Interviewer: The target is a DUF3597 family protein from an unclassified Pseudomonas, possibly just one domain: MSIISSILEKLGFGTANASTPASPDASTAPTAGSASPSSGASSQPTPDQLSAEITKLKEGNPGLNPQSSIVDLLKALNLDSSMENRKKLAEEVGISSYEGTPEQNIALHKAVLNKATQG

The starting binder is a nanobody: QVQLVESGGGLVQAGGSLRLSCAASGRTDILYTMGWFRQAPGKERESVAAIDLIFGLTHYADSVKGRFTISRDNSKNTVYLQMNSLKPEDTAVYYCAAARYFFTTPEKDFTYWGQGTQVTVSS

Backbone model:
């Protein structure tokens, strides 16, 4: 699972396997309609949905600033915020030569926000 | 250091229109949200409109919905406030403001402020 996918899952935008239909052991179509409505529910939130969830995350973590800090976003989601993990995240979003500078962390944060809405 | 410079204020008759501009310069890479606030004499400063610089999400005060439109030109680090159907109650000093937080509207989150531009709507 990619770090972007982990971020989305922790924000509540997980894949169907994380939020599958309520009939987990059903091999038939016990309510085919309920399984079908989730077919359009990808891990791609709209910008409005992403904004709302990050705001809720800040409210639950008043000592952190997930709206402005990639480190704080990861911490608020109980994800690894270490330099090593941020380097992997930078590769996932296309940032080369990531060294964890303040400027690069701002760029990483913005890139993660954009990537989250693209899937 | 971020600098914000407003322009476009002035005197207009009720029912008229004005377009405010706010140009950001300096370290604009740290900005996530820009917006407009206003302060009428004897009143507290209030949010008018905000726009996030990543996606262009907008927010408007109820008193200006349908009349004011905020927009941005990221290539020029500039935001605009188109004000239509102006009323005497819109008379205020309008301030451009910018924040380092993804899409926010409360005044306390805005770190950078312009000098303000006077908008006067005569009846």
């Amino acid at each position: 699972m990619s770090i972007i996918s982990s971020i989305l899952e922790k924000l509540g935008f997980g894949t169907a396997n994380a939020s599958t239909p309520a009939s987990p052991d059903a091999s038939t179509a016990p309510t085919a309609g309920s399984a079908s409505p989730s077919s359009g529910a990808s891990s791609q939130p709209t910008p409005d949905q992403l904004s709302a969830e990050i705001t809720k995350l800040k409210e639950g973590n008043p000592g952190l600033n997930p709206q402005s800090s990639i480190v704080d976003l990861l911490k608020a989601l109980n994800l690894d915020s270490s330099m090593e993990n941020r380097k992997k995240l930078a590769e996932e979003v296309g940032i080369s030569s990531y060294e964890g500078t303040p400027e690069q962390n701002i760029a990483l944060h913005k890139a993660v926000l954009n990537k989250a809405t693209q899937g | 250091q971020v600098q914000l410079v407003e322009s476009g204020g002035g005197l207009v008759q009720a029912g008229g229109s004005l377009r405010l501009s706010c140009a950001a310069s300096g370290r604009t890479d740290i900005l996530y949200t820009m917006g407009w606030f206003r302060q009428a004499p004897g009143k507290e400063r209030e949010s008018v409109a905000a726009i996030d610089l990543i996606f262009g999400l907008t927010h408007y005060a109820d008193s200006v919905k349908g009349r004011f439109t905020i927009s941005r030109d990221n290539s020029k680090n500039t935001v605009y406030l188109q004000m239509n159907s102006l009323k005497p109650e819109d008379t205020a000093v309008y301030y451009c403001a910018a924040a380092r937080y993804f899409f926010t509207t409360p005044e306390k989150d805005f770190t950078y402020w312009g000098q303000g531009t006077q908008v006067t709507v005569s009846s």

Where does it sit?

Designer: Against target helices bearing P47, D48, L50, S51 and I54, and I106 through T117, plus the loop around Q67 and S68. Numbering is sequential along each chain, not an antibody scheme. All structures and binding effects here are computed predictions, not measurements.

Interviewer: What does Y32F/F55I/L57E do to the binder?

Designer: In CDR1, Y32 hydrogen-bonds to target H109 and rests against it and K110. In CDR2, F55 covers target P47, L50, L113, N114 and T117, while L57 meets P47 and D48. Predicted affinity falls sharply. No reliable pose emerges, so blame is hard to assign.

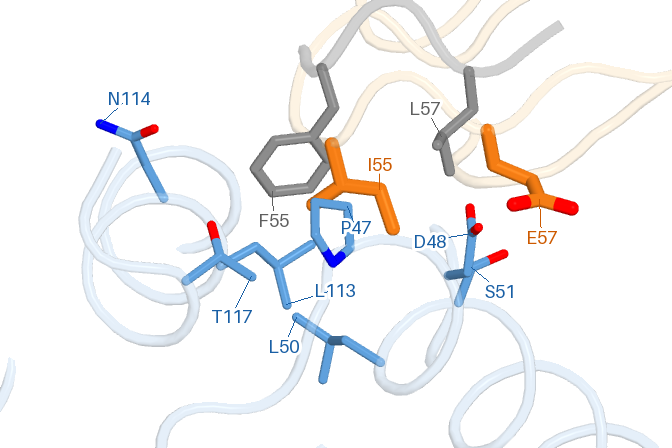
F55I and L57E near target P47, D48 and L113, with old side chains gray, new ones orange and target residues blue. Here and below, any dashes link polar atoms that lie close in one sampled model; the description keeps to bonds found in a majority of the models.

Interviewer: And Y32V/F55R/F103L?

Designer: Besides those same two aromatics, this replaces CDR3's F103, which grazes target S51 and Q67. It is predicted to impair binding severely. The placement is uncertain, though arginine plausibly suits the largely nonpolar patch poorly.

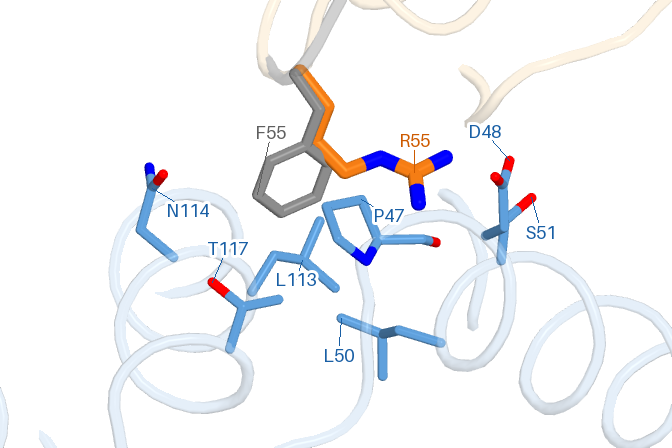
F55R, overlaid on the earlier pose, near target P47, L50 and L113.

Interviewer: What about L31D/Y32W/F102H?

Designer: L31, next to Y32, hydrogen-bonds through its backbone to target K110. F102 in CDR3 lies against target S51, I54, Q67 and L113, its backbone bonding to Q67. Predicted affinity drops steeply. Without a dependable pose, the mutations cannot be separated.

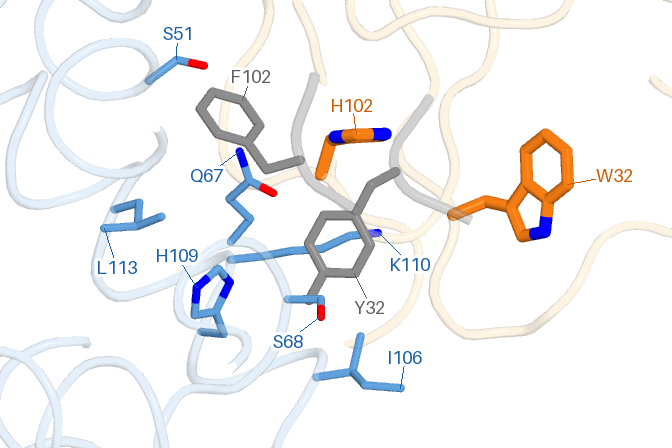
F102H and Y32W near target Q67, H109 and L113.

Interviewer: What happens with F103G alone?

Designer: It removes the ring that skims target S51 and Q67. Predicted affinity rises, making this the current lead. Glycine lightly touches those residues and T55, and binder Y101 gains contact with Q67. Less bulk or a freer backbone may help the loop settle.

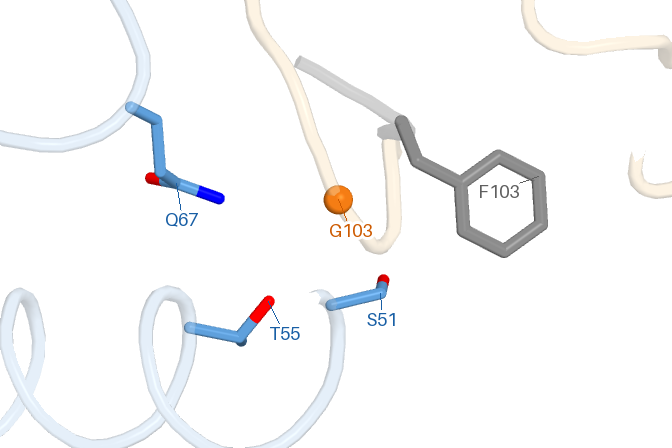
F103G beside target S51, T55 and Q67.

Interviewer: And L31D on that background?

Designer: Leucine's contact is its backbone bond to target K110. The mutation is predicted to impair binding greatly. That bond survives, and binder Y101 adds one to target N65, so the contacts offer no explanation. Perhaps leucine supports CDR1's shape.

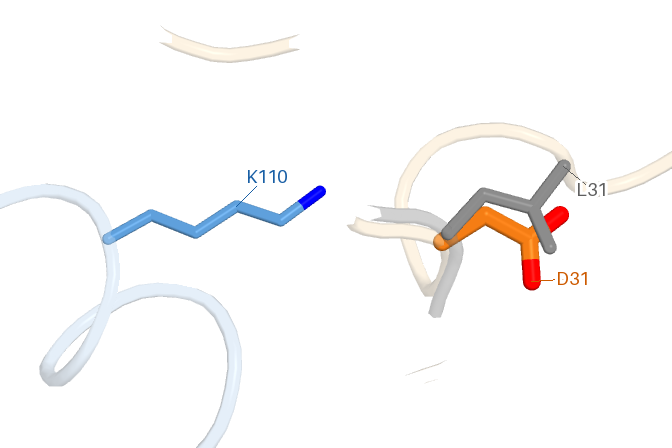
L31D beside target K110.

Interviewer: How does L31N/Y32L/F102I fare?

Designer: In the current lead, L31 bonds to target K110, Y32 contacts S68, H109 and K110, and F102 nestles among L50, S51, I54 and L113. Predicted affinity falls a long way. No trustworthy pose results; aliphatic side chains may replace the rings poorly.

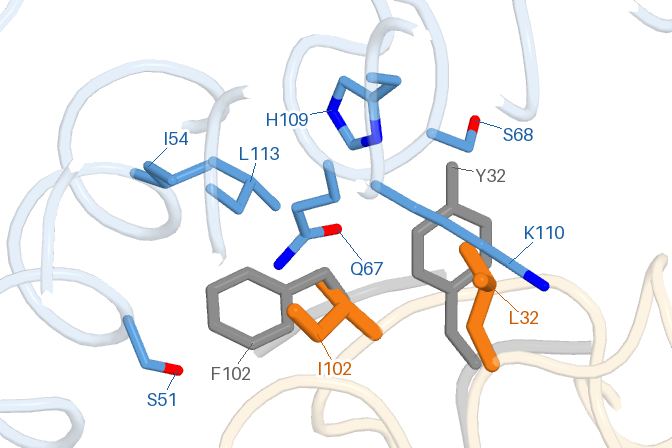
F102I and Y32L near target I54, H109 and L113.

Interviewer: What about Y32D by itself?

Designer: It removes the ring lying against target S68, H109 and K110, and its hydrogen bond to H109. The predicted loss of affinity is large. The pose is unresolved, but this single mutation suggests that a short, charged side chain cannot supply tyrosine's reach and surface.

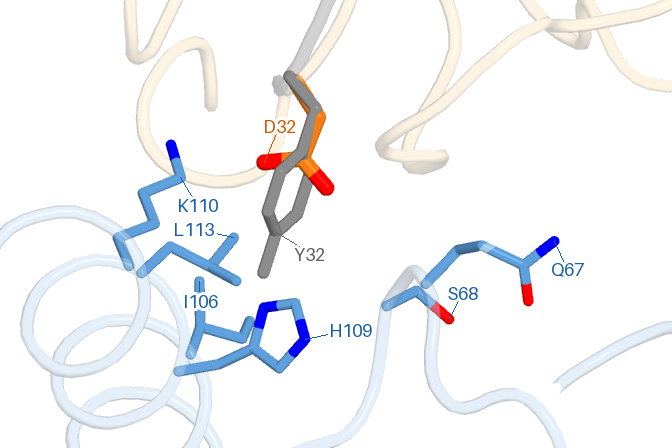
Y32D near target S68, H109 and K110.

Interviewer: And R27K/I54H/F55L?

Designer: R27 in CDR1 brushes target E103 and I106. The binder's I54 leans on target K110 and L113, beside F55's patch. This trial is predicted to impair binding. K27 forms a salt bridge with E103, but H54 only grazes K110, and L55 keeps just P47 and N114. The lost packing probably outweighs the new charge pair.

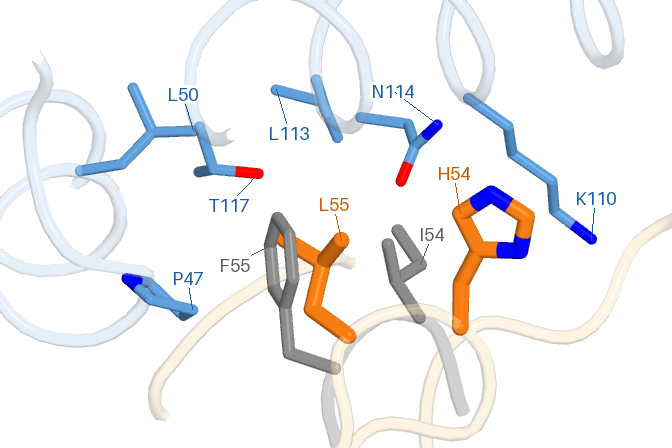
F55L and I54H near target P47, K110, L113 and N114.

Interviewer: What comes of R27H/Y32N/G103F?

Designer: R27 and G103 touch the target lightly, while Y32 holds target H109. Predicted affinity plunges. No convincing pose appears, but restoring F103 reverses an earlier gain, and asparagine lacks tyrosine's ring.

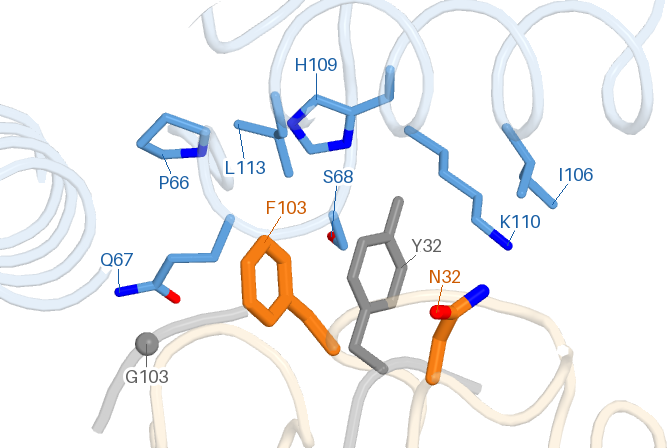
Y32N and G103F near target Q67, S68 and H109.

Interviewer: How about L31Q/L57K/T104L?

Designer: L31 bonds to target K110, L57 rests on P47 and D48, and CDR3's T104 makes a backbone hydrogen bond to T55. The set is predicted to impair binding markedly. Q31 keeps its bond and K57 forms a salt bridge with D48, but L104 merely brushes S51, and binder F102 loses a backbone bond to Q67. Lost packing, a disturbed CDR3 or the missing L31 could each contribute.

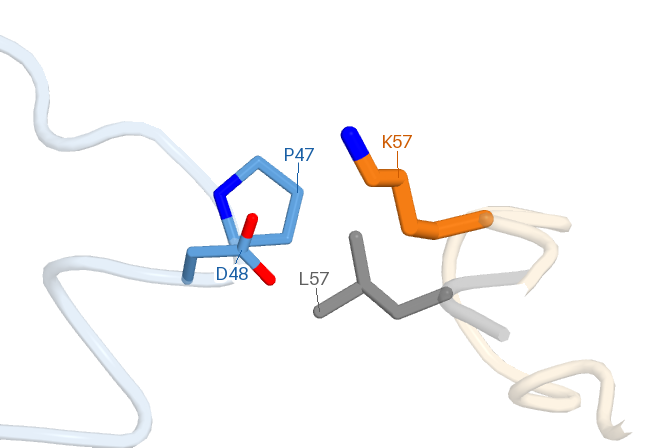
L57K beside target P47 and D48.

Interviewer: And Y32F/R100T/G103F?

Designer: Y32 hydrogen-bonds to target H109, CDR3's R100 skims Q67 and S68, and G103 skims S51, T55 and Q67. Predicted affinity falls heavily. The pose is uncertain. Tyrosine's hydroxyl may matter, but the return of F103 confounds that reading.

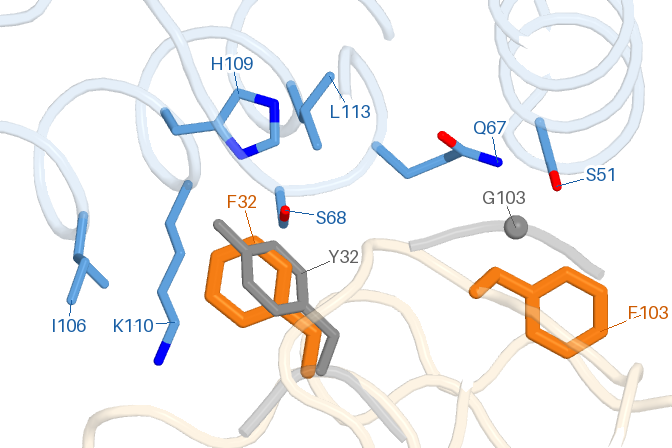
Y32F and G103F near target S51, Q67 and H109.

Interviewer: What does T104N do?

Designer: Threonine's backbone bonds to target T55. Predicted affinity stays about level, so the current lead stands. Asparagine's backbone bonds to S51 instead, and binder F102 loses a backbone bond to Q67, which is apparently dispensable.

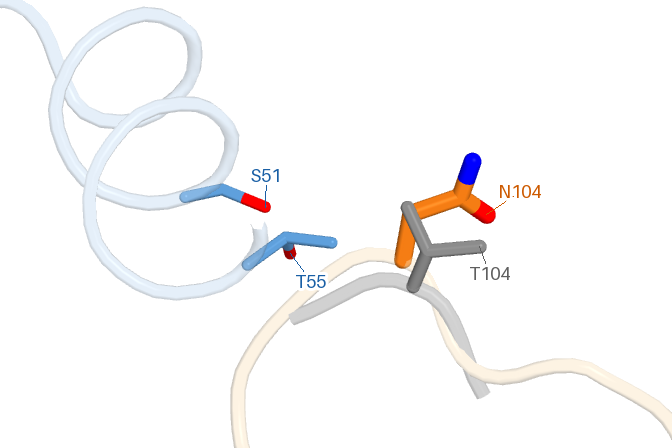
T104N beside target S51 and T55.

Interviewer: And F110Y?

Designer: This CDR3 phenylalanine has no lasting contact with the target. Predicted binding is essentially unchanged, and the mutation is not kept. Tyrosine makes no lasting contact either, so its hydroxyl presumably finds no target partner.

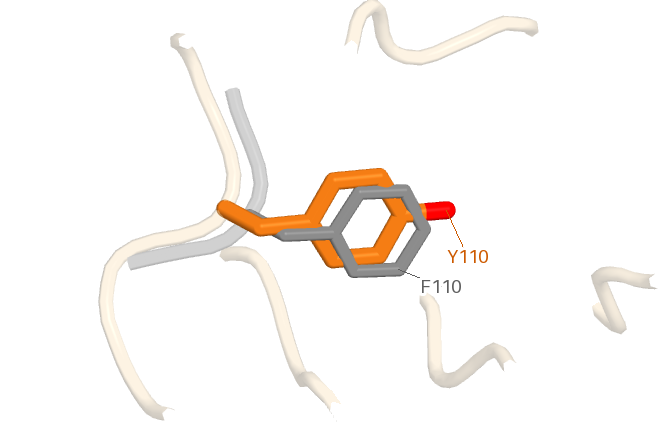
F110Y, with no target residue close enough to draw.

Interviewer: What about R27S/L31F/F102L?

Designer: R27 grazes target E103 and I106, L31 bonds to K110, and F102 sits among L50, S51, I54 and L113. Predicted affinity falls. S27 loses touch, while F31 keeps its bond. L102 holds Q67 and L113 but no longer packs against the rest. Binder Y101 gains target N65, while binder F55 loses L50 and N114. Thinner hydrophobic packing is a plausible cause.

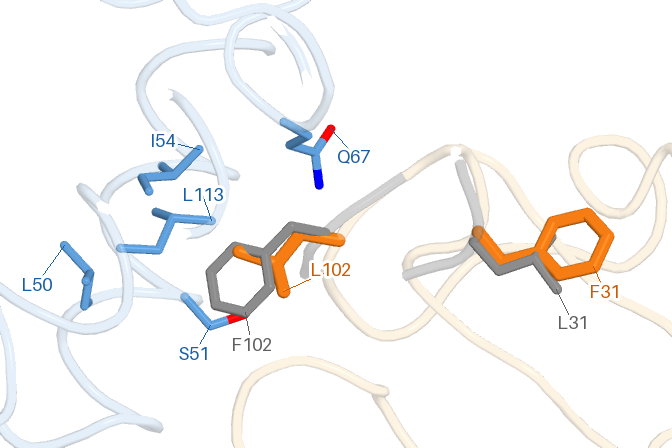
F102L and L31F near target L50, I54, Q67 and L113.

Interviewer: How does F55W/R100E/T111A fare?

Designer: F55 covers the target patch from P47 to T117, R100 brushes Q67 and S68, and T111 in CDR3 has no stable contact. The combination is predicted to improve binding and becomes the current lead. W55 trades N114 for S51 and hydrogen-bonds to T117 and the L113 backbone. E100 grazes S68, and A111 stays clear. Tryptophan's broad ring and NH donor could explain the gain, but no variant isolates it.

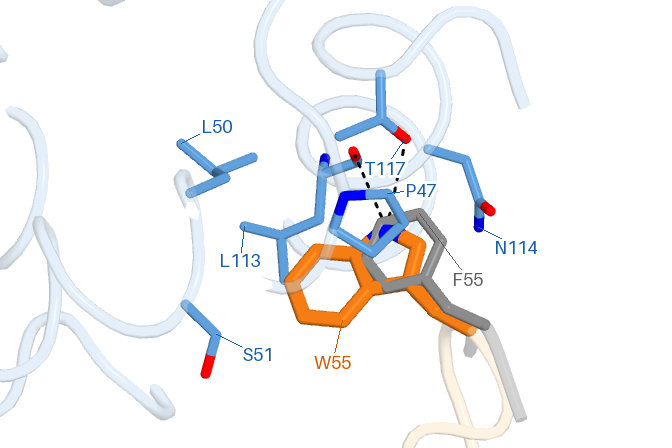
F55W near target P47, L50, S51, L113 and T117.

Interviewer: And I30F/Y32H/E100S?

Designer: I30 in CDR1 rests on target I106, and E100 skims S68. Y32 now bonds to the S68 backbone as well as H109. Predicted affinity falls drastically. No pose is dependable; histidine may be too short to bridge those partners, or phenylalanine may crowd I106.

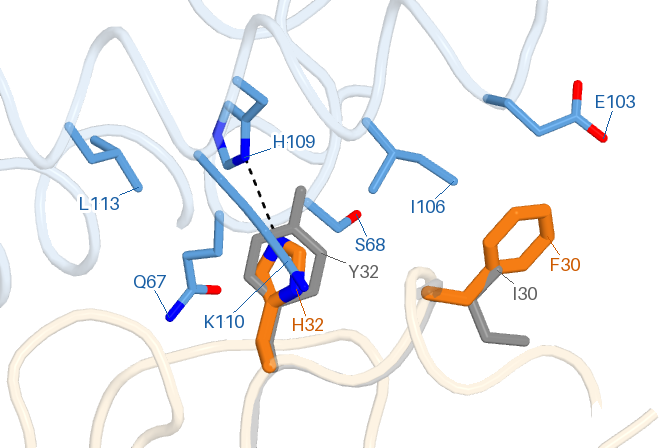
Y32H and I30F near target S68, I106 and H109.

Interviewer: What about Y101N?

Designer: This CDR3 tyrosine lies against target Q67 and S68. Predicted affinity rises, and the mutation is kept. Asparagine retains only Q67, so the contacts do not explain the gain. A small polar residue may simply suit this polar loop.

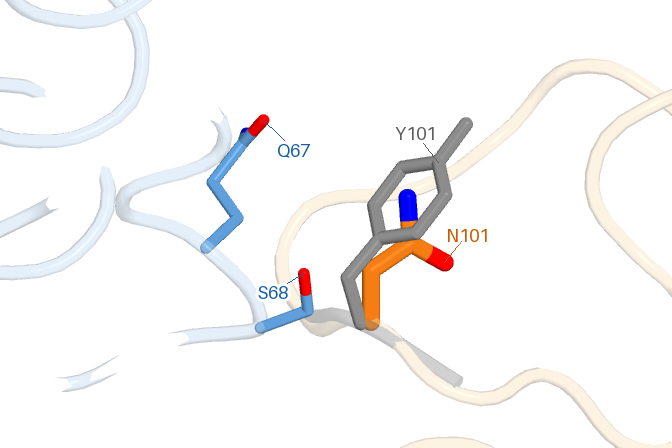
Y101N beside target Q67 and S68.

Interviewer: Which design is best overall?

Designer: The one carrying F55W/R100E/Y101N/F103G/T111A, with a confidently modelled interface and predicted affinity far above the start: QVQLVESGGGLVQAGGSLRLSCAASGRTDILYTMGWFRQAPGKERESVAAIDLIWGLTHYADSVKGRFTISRDNSKNTVYLQMNSLKPEDTAVYYCAAAENFGTTPEKDFAYWGQGTQVTVSS

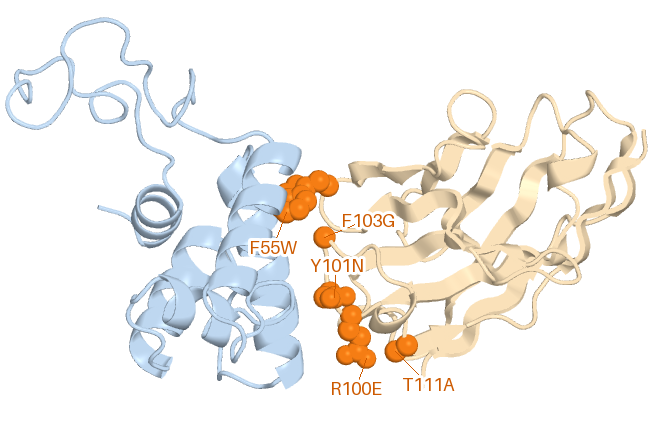
The final complex, with the target pale blue, the binder pale orange and side chains changed from the start as orange spheres.

Interviewer: So what does this target want from a binder?

Designer: The predictions favor an aromatic core. Tyrosine at binder position 32 bridges target S68 and H109. A large ring at 55, tryptophan in the best design, covers target P47, L50, L113 and T117. Phenylalanine at 102 meets target I54 and L113, its backbone paired with Q67. Around these, the best design keeps the binder's aliphatic I30, L31, I54 and L57, with the CDR1 backbone bonding to target K110. Smaller residues are favored beside F102: asparagine at 101 and glycine at 103.

The predictions argue against aspartate at 31 or 32, and against trading packing for peripheral salt bridges. Every variant replacing Y32 or F102, or putting a nonaromatic residue at 55, fares worse, though nearly all carry other mutations too.